Researcher: The target is ribonuclease T2 from Smittium culicis: MFTVHGLWPDHCDGTFEPVTCDASRNYQNVEEILKLRDPALYQQMRLYWPSFTTNSDFWQHEWYKHGTCLNVVNPECISNYQQYDDMILFFKQTMELAKKYDIYNALKKEGIVPGNTYKKEDMVNALFKQLGIRVVPRCRNNVLTEFWSYFDLYGNNVYVPRVPDYNPTDCANILYPEKTLAFKCPPSN

The starting design is an 86-residue minibinder: MTEEELYAKFDNPEILAYMRRIYRLAKKQGLNPDMTFEEFKKQQVKEFLEEAAEESDPRDDDYDDEQLFAYFLQTLFGSAFPIMVR

Here is the predicted structure of the unmutated complex.
Amino acid sequence: MFTVHGLWPDHCDGTFEPVTCDASRNYQNVEEILKLRDPALYQQMRLYWPSFTTNSDFWQHEWYKHGTCLNVVNPECISNYQQYDDMILFFKQTMELAKKYDIYNALKKEGIVPGNTYKKEDMVNALFKQLGIRVVPRCRNNVLTEFWSYFDLYGNNVYVPRVPDYNPTDCANILYPEKTLAFKCPPSN
Amino acid sequence: MTEEELYAKFDNPEILAYMRRIYRLAKKQGLNPDMTFEEFKKQQVKEFLEEAAEESDPRDDDYDDEQLFAYFLQTLFGSAFPIMVR
Repeated sequence: MFTVHGLWPDHCDGTFEPVTCDASRNYQNVEEILKLRDPALYQQMRLYWPSFTTNSDFWQHEWYKHGTCLNVVNPECISNYQQYDDMILFFKQTMELAKKYDIYNALKKEGIVPGNTYKKEDMVNALFKQLGIRVVPRCRNNVLTEFWSYFDLYGNNVYVPRVPDYNPTDCANILYPEKTLAFKCPPSN
Repeated sequence: MTEEELYAKFDNPEILAYMRRIYRLAKKQGLNPDMTFEEFKKQQVKEFLEEAAEESDPRDDDYDDEQLFAYFLQTLFGSAFPIMVR
């Protein structure tokens, strides 16, 4: 399974908040909160949402900048709200999306495996065929870095794939290298 | 973080070994036939910094230098998500 960078809510017009949608919800000690409140989610995030700094700092950044902009998890939308339920639900929905839309397995079913070079169109079409999502592949000097995926969010927390509003013209041929989790922390500096 | 500062962080042997493996694989497959490893490494840094500065998708523009380097390393290892939600 590919690792997760984040879930990034936009306004309906495609704009985004540069810092946070809610300065009052800058929760600290995020890793410890998750470990105590939802240990199963915490273990999944350690495996599939790793950081090369500390997990607590990375996950806090993703929550504060992006999670606070996900209106469906706001405290007023949660029945019997307990402290941090908004953040926990944000991370849980992100991990559920990553598991539902398993990019690695979908590419493998189409015969697209690490160690080879593929046309961008072939990778995009394979993921649309298998998962019904239209991705934007990102690469550096032809080496795959990320797939960006795009959804609309409706009431009752329903995520529906949508056509990307970003269409870069770079990297027509993409080296799909084997990705590893060998680096769990950044190098000492 | 400047390009020179980020490039200097590549002196880590584990990062270098991974990048050499990717470089050799790309070269074997004809993607960078005339590019040296040093040129490949510099291009990876340059393109990352250009991506981070793009106005069309600047979602990580508030990272401090430590976070930016961590993000660079994360993208070397691939991510299926970010997920853009409207």

How does it sit?

Modeller: Its last residues, 81 to 86, form a strand that pairs with the target's backbone around H5 to W8 and S149 to L153. Its helices cover the target's F52, R140 and L175. These structures, and every outcome that follows, come from computation, with no experiment to confirm them.

Researcher: Does E to L at position 66 make it bind better?

Modeller: No, predicted binding is far worse. The binder's E66, in helix 4, only grazes the target's T53, and with leucine no reliable pose emerges. So small a contact doesn't explain the loss. The starting design remains the working design.

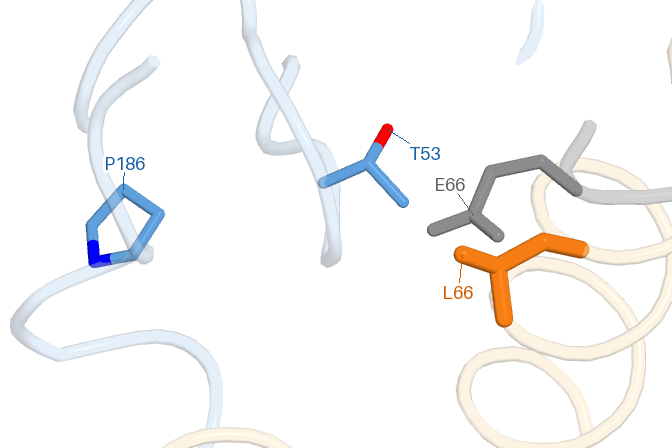
E to L at position 66 near the target's T53 and P186, with the old side chain gray, the new one orange and target residues blue. Dashes in these pictures mark polar contacts in a single prediction; the discussion ignores those that don't recur across predictions.

Researcher: Are E to N at position 14, F to Y at 48 and F to H at 81 together an improvement or a liability?

Modeller: A predicted liability, so they are dropped. The original residues rest on the target's F183, R140 and A98, respectively, and the variant has no dependable pose. More polar rings may suit these packing sites less well, but no single change can be blamed.

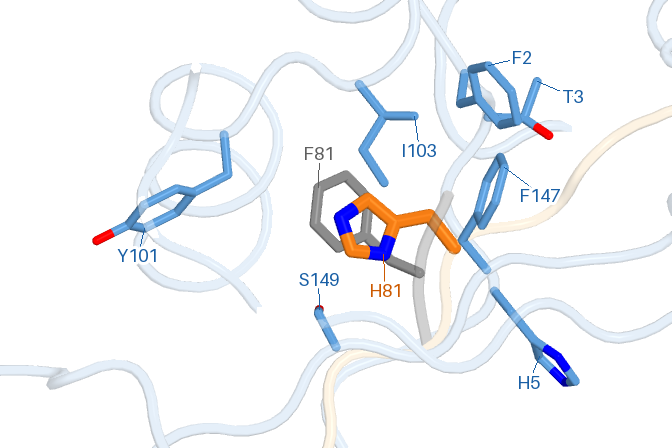
F to H at position 81, with the target's T3, H5, Y101, I103 and F147.

Researcher: Should I worry that A to P at position 80 might wreck binding?

Modeller: No, it should enhance it, and it enters the working design. Alanine, in the loop before the binder's strand, only brushes the target's F2, T3 and F147. Proline packs against the target's H5 and E146, and the binder's F77 and G78 gain backbone hydrogen bonds to T180 and K179. The rigid ring probably helps set the loop's shape.

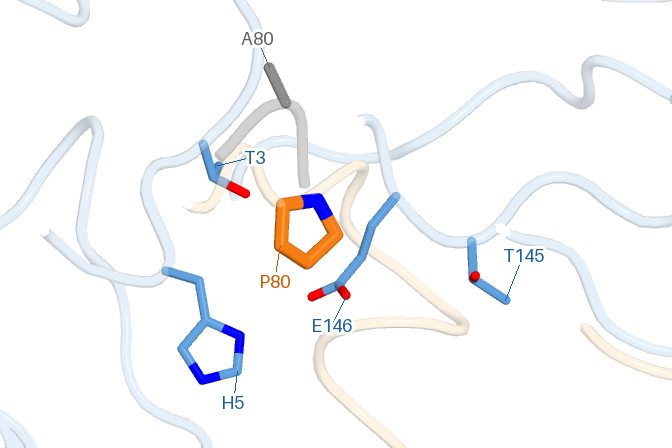
A to P at position 80, the old binder overlaid on the new pose, with the target's H5 and E146.

Researcher: Is the variant with M to V at position 84 a poorer binder?

Modeller: No, it is modelled as equivalent, and methionine stays. Valine no longer reaches the target's W8 and F16, but keeps the packing on W148 and Y150 and the backbone bonds to S149 and F151. That seems to be enough at this strand position.

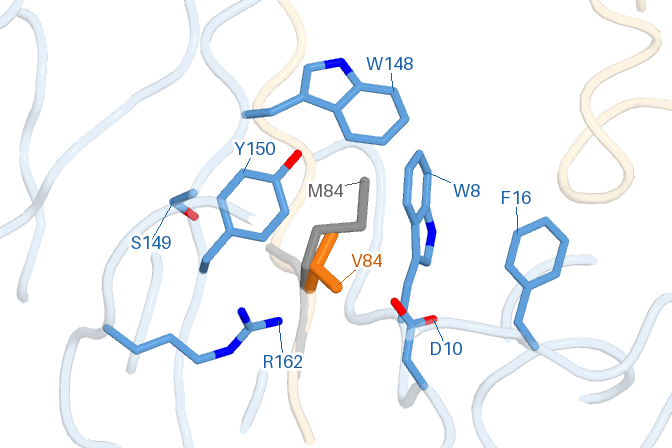
M to V at position 84, with the target's W8, F16, W148 and Y150.

Researcher: Does A to S at position 26 weaken or strengthen the grip?

Modeller: Neither, the predicted grip is essentially unchanged. Both small residues in helix 2 hardly reach the target's L175, so the hydroxyl apparently has little to add or disturb. Alanine is kept.

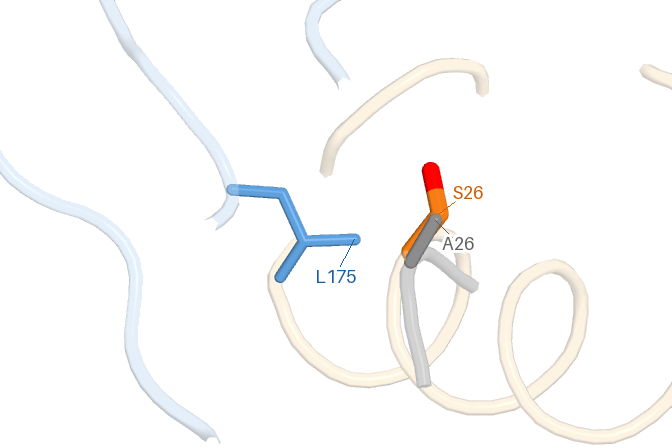
A to S at position 26, beside the target's L175.

Researcher: Do S to T at position 79, F to L at 81 and R to N at 86 tend to improve or spoil binding?

Modeller: They improve it in the prediction, and all are carried forward. Serine touches the target's F2 and K179, whereas threonine, with its extra methyl, meets F2, L144, E146 and F147. Leucine trades the target's A98, Y101 and S149 for F2, T3 and F147, and adds backbone pairing with H5. Asparagine gives up salt bridges to the target's D10 and D165, but removes a positive charge beside its R162. Any of these could contribute.

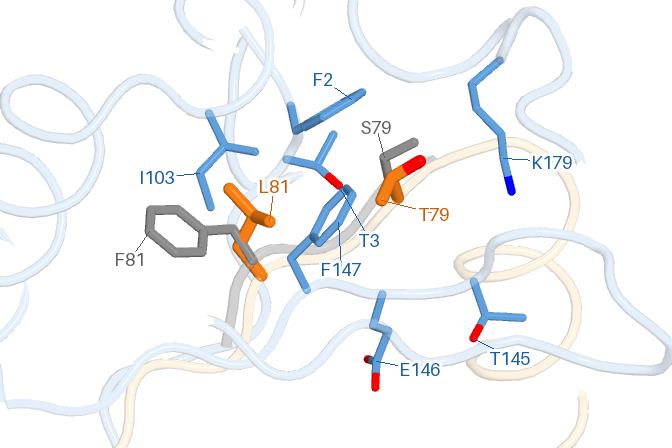
F to L at position 81 and S to T at 79, with the target's F2, T3, I103, E146 and F147.

Researcher: Is binding better with L to N at position 25, N to F at 32, P to K at 58 and A to G at 70?

Modeller: No, it is predicted to be much worse, and the set is discarded. At 25, asparagine loses leucine's hydrophobic contacts with the target's L175 and P177. Lysine loses the target's W8, and glycine pulls back from its F52, while phenylalanine settles against its N141. Thinner packing and a glycine loosening helix 4 are plausible causes, though neither is isolated.

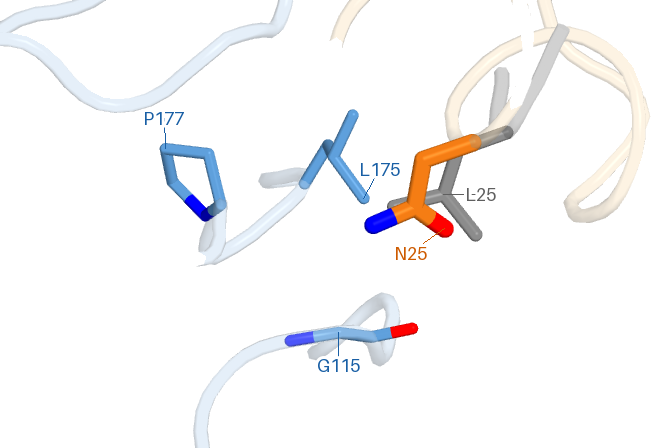
L to N at position 25, with the target's G115, L175 and P177.

Researcher: Is T to K at position 75 a help or a liability?

Modeller: A large liability in the prediction, so threonine stays. From helix 4 it hydrogen-bonds to the target's R140 and nestles against T145 and E146. With lysine, no convincing pose is found. A long, positive side chain probably fits poorly in a snug site beside an arginine.

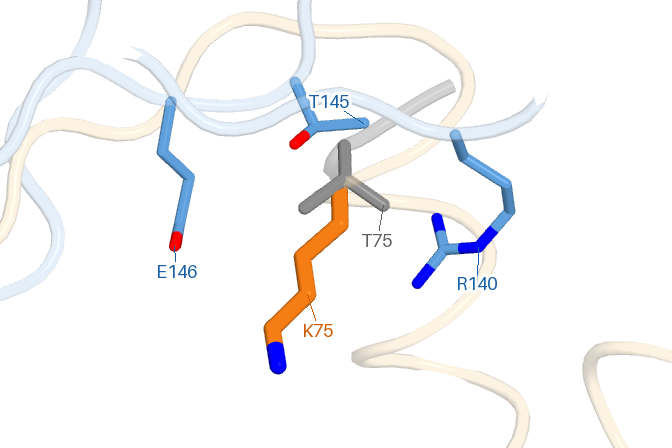
T to K at position 75, with the target's R140, T145 and E146.

Researcher: I'm worried about M to N at position 35, Q to N at 67 and M to T at 84. Should I be?

Modeller: Yes, binding is predicted to worsen sharply, and none is kept. Positions 35 and 67 are marginal to the interface before and after. Threonine 84 keeps the strand pairing and meets the target's D10, but leaves W8 and W148. Since the similarly sized valine holds W148 and is tolerated, polarity may be the trouble, though the other changes could be responsible.

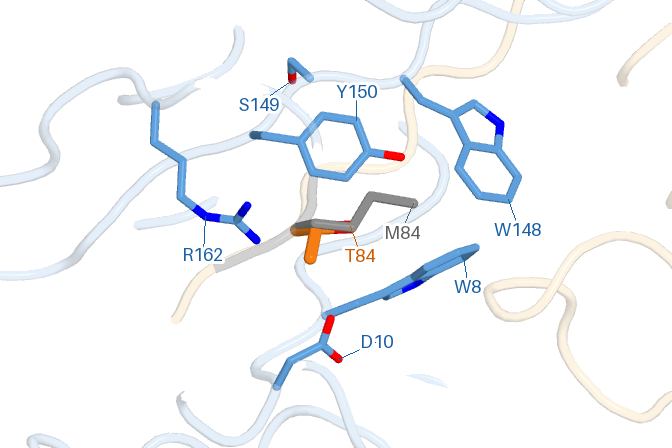
M to T at position 84, with the target's W8, D10, W148 and Y150.

Researcher: Do Y to E at position 18, R to F at 59, Y to R at 71 and P to L at 82 give a poorer binder?

Modeller: No, a better one by prediction, and they all join the working design. Glutamate hydrogen-bonds to the target's T180, where tyrosine packs. Phenylalanine only skims the target's W8 and loses the salt bridge to E146, but the binder's new R71 makes one in place of tyrosine's hydrogen bond. Leucine, unlike proline, has a backbone NH to offer, and strand pairing extends to the target's F147. The credit can't be divided.

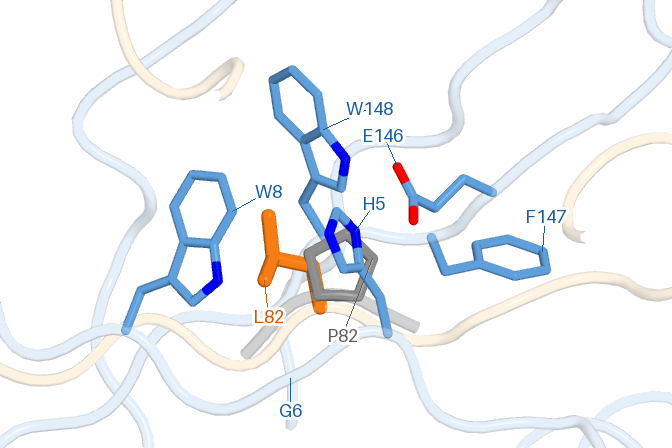
P to L at position 82, with the target's H5, G6, W8, F147 and W148.

Researcher: Does F to L at position 77 loosen or tighten the hold?

Modeller: Neither, as modelled, so phenylalanine remains. Leucine, in helix 4, swaps the target's A182 and F183 for L181 and a backbone bond to T180, while still covering F52. A sizeable hydrophobic residue seems sufficient.

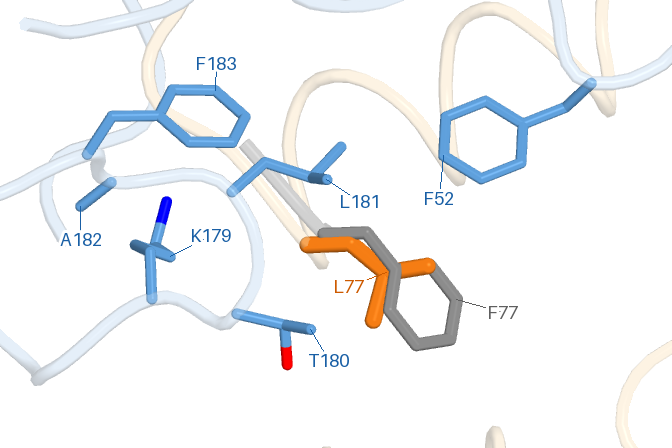
F to L at position 77, with the target's F52, L181 and F183.

Researcher: Would E to R at position 47, D to S at 57, D to T at 60 and L to M at 73 improve or spoil binding?

Modeller: They seem to do neither in the prediction, and aren't adopted. Arginine still lies against the target's R140 and N141 but loses a hydrogen bond. Binder position 57 has no lasting contact either way, and methionine keeps the target's F52 but not F183. Threonine loses aspartate's contacts with the target's W8, H61, K65 and H66. The binder's D61 picks up W8 and H61, perhaps compensating.

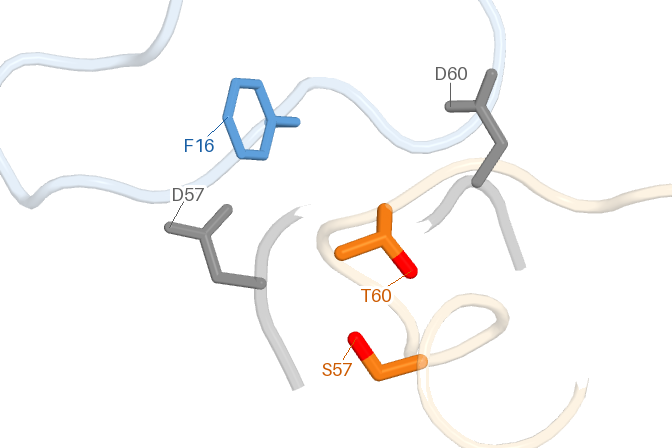
D to T at position 60 and D to S at 57, the old binder overlaid on the new pose, with the target's F16.

Researcher: Does L to D at position 76 make it bind better?

Modeller: No, computed binding falls steeply, and leucine stays. It has only glancing contact with the target's R140 and K179. Aspartate lies against the target's F183 instead, and the binder's Q44 loses its hydrogen bond to R140. A charge beside that aromatic ring may be costly, or leucine may support the binder's own fold.

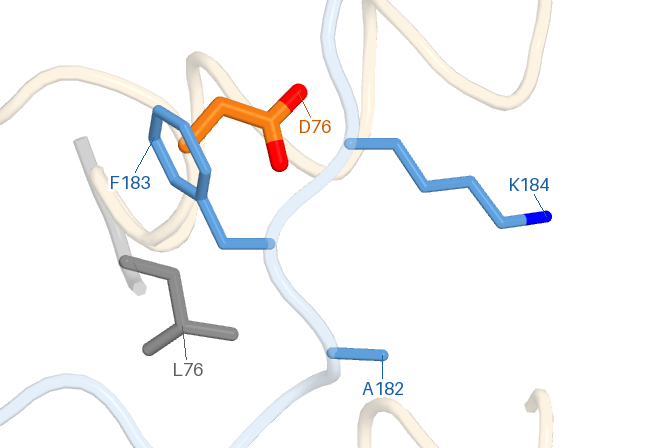
L to D at position 76, the old binder overlaid on the new pose, with the target's A182, F183 and K184.

Researcher: Is P to M at position 58 a gain or a liability?

Modeller: A predicted gain, and it is carried forward. Proline, in helix 3, sits on the target's W8 and W148, while methionine spans W148 and Y166. The binder's E51 also gains a salt bridge to the target's R140. A flexible hydrophobic chain probably suits those rings, and removing proline may relax the helix.

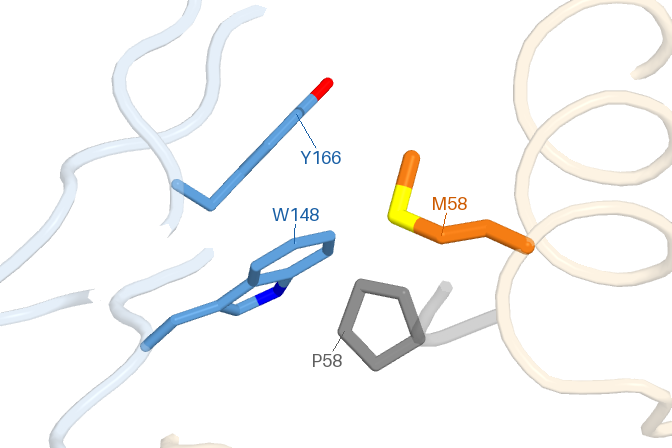
P to M at position 58, the old binder overlaid on the new pose, with the target's W148 and Y166.

Researcher: Should I worry about E to L at position 14, F to W at 59, F to Q at 72 and L to F at 81?

Modeller: Yes, predicted binding is far poorer, so the working design stands. Leucine 14 loses the target's F183, as does the binder's F77. Tryptophan keeps the target's W8, F16 and W148, and position 72 stays at the fringe of R140. Phenylalanine 81 actually touches more, adding the target's Y101, I103 and S149. These contacts don't single out a cause.

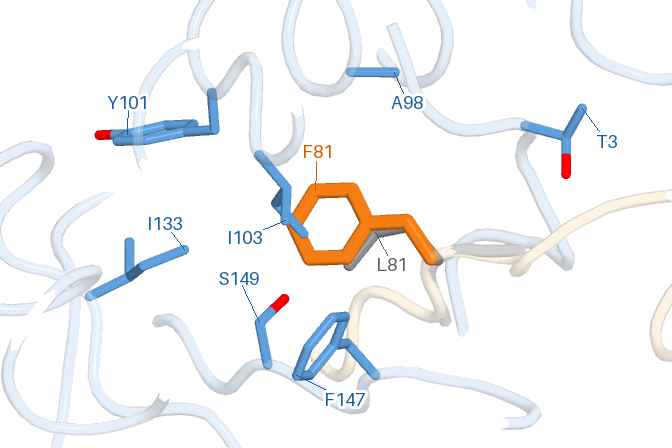
L to F at position 81, with the target's A98, Y101, I103 and F147.

Researcher: Which design is best overall?

Modeller: The one with E18, M58, F59, R71, T79, P80, L81, L82 and N86, predicted to bind far better than the start: MTEEELYAKFDNPEILAEMRRIYRLAKKQGLNPDMTFEEFKKQQVKEFLEEAAEESDMFDDDYDDEQLFARFLQTLFGTPLLIMVN

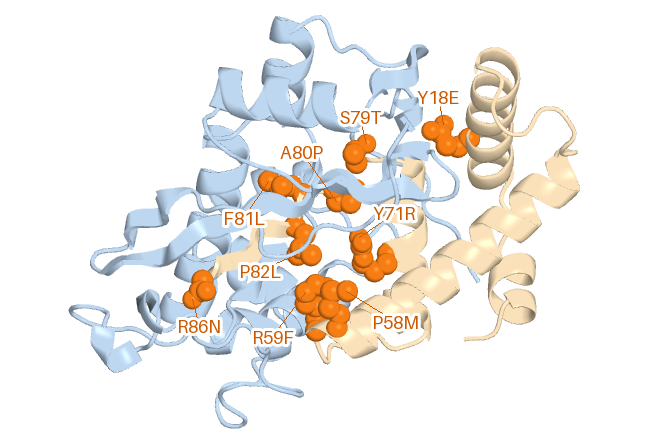
The final complex, with the target pale blue, the binder pale orange and side chains that differ from the start as orange spheres.

Researcher: What does this target want from a binder?

Modeller: The predictions favor a strand at binder positions 81 to 86, hydrophobic through 85, that pairs with target strands on both sides and is entered through proline at 80. They favor nonpolar side chains at 58, 59 and 84 against the target's aromatic patch around W148, and at 73 and 77 over its F52. Among polar contacts, the best design has T75 and E51 engaging the target's R140, and R71 pairing with its E146.

They argue against lysine at 75, aspartate at 76 and leucine at 66, even though the original residues at 66 and 76 make little contact. More polar residues at 25, 81 and 84 also look risky, but that evidence comes only from combined changes.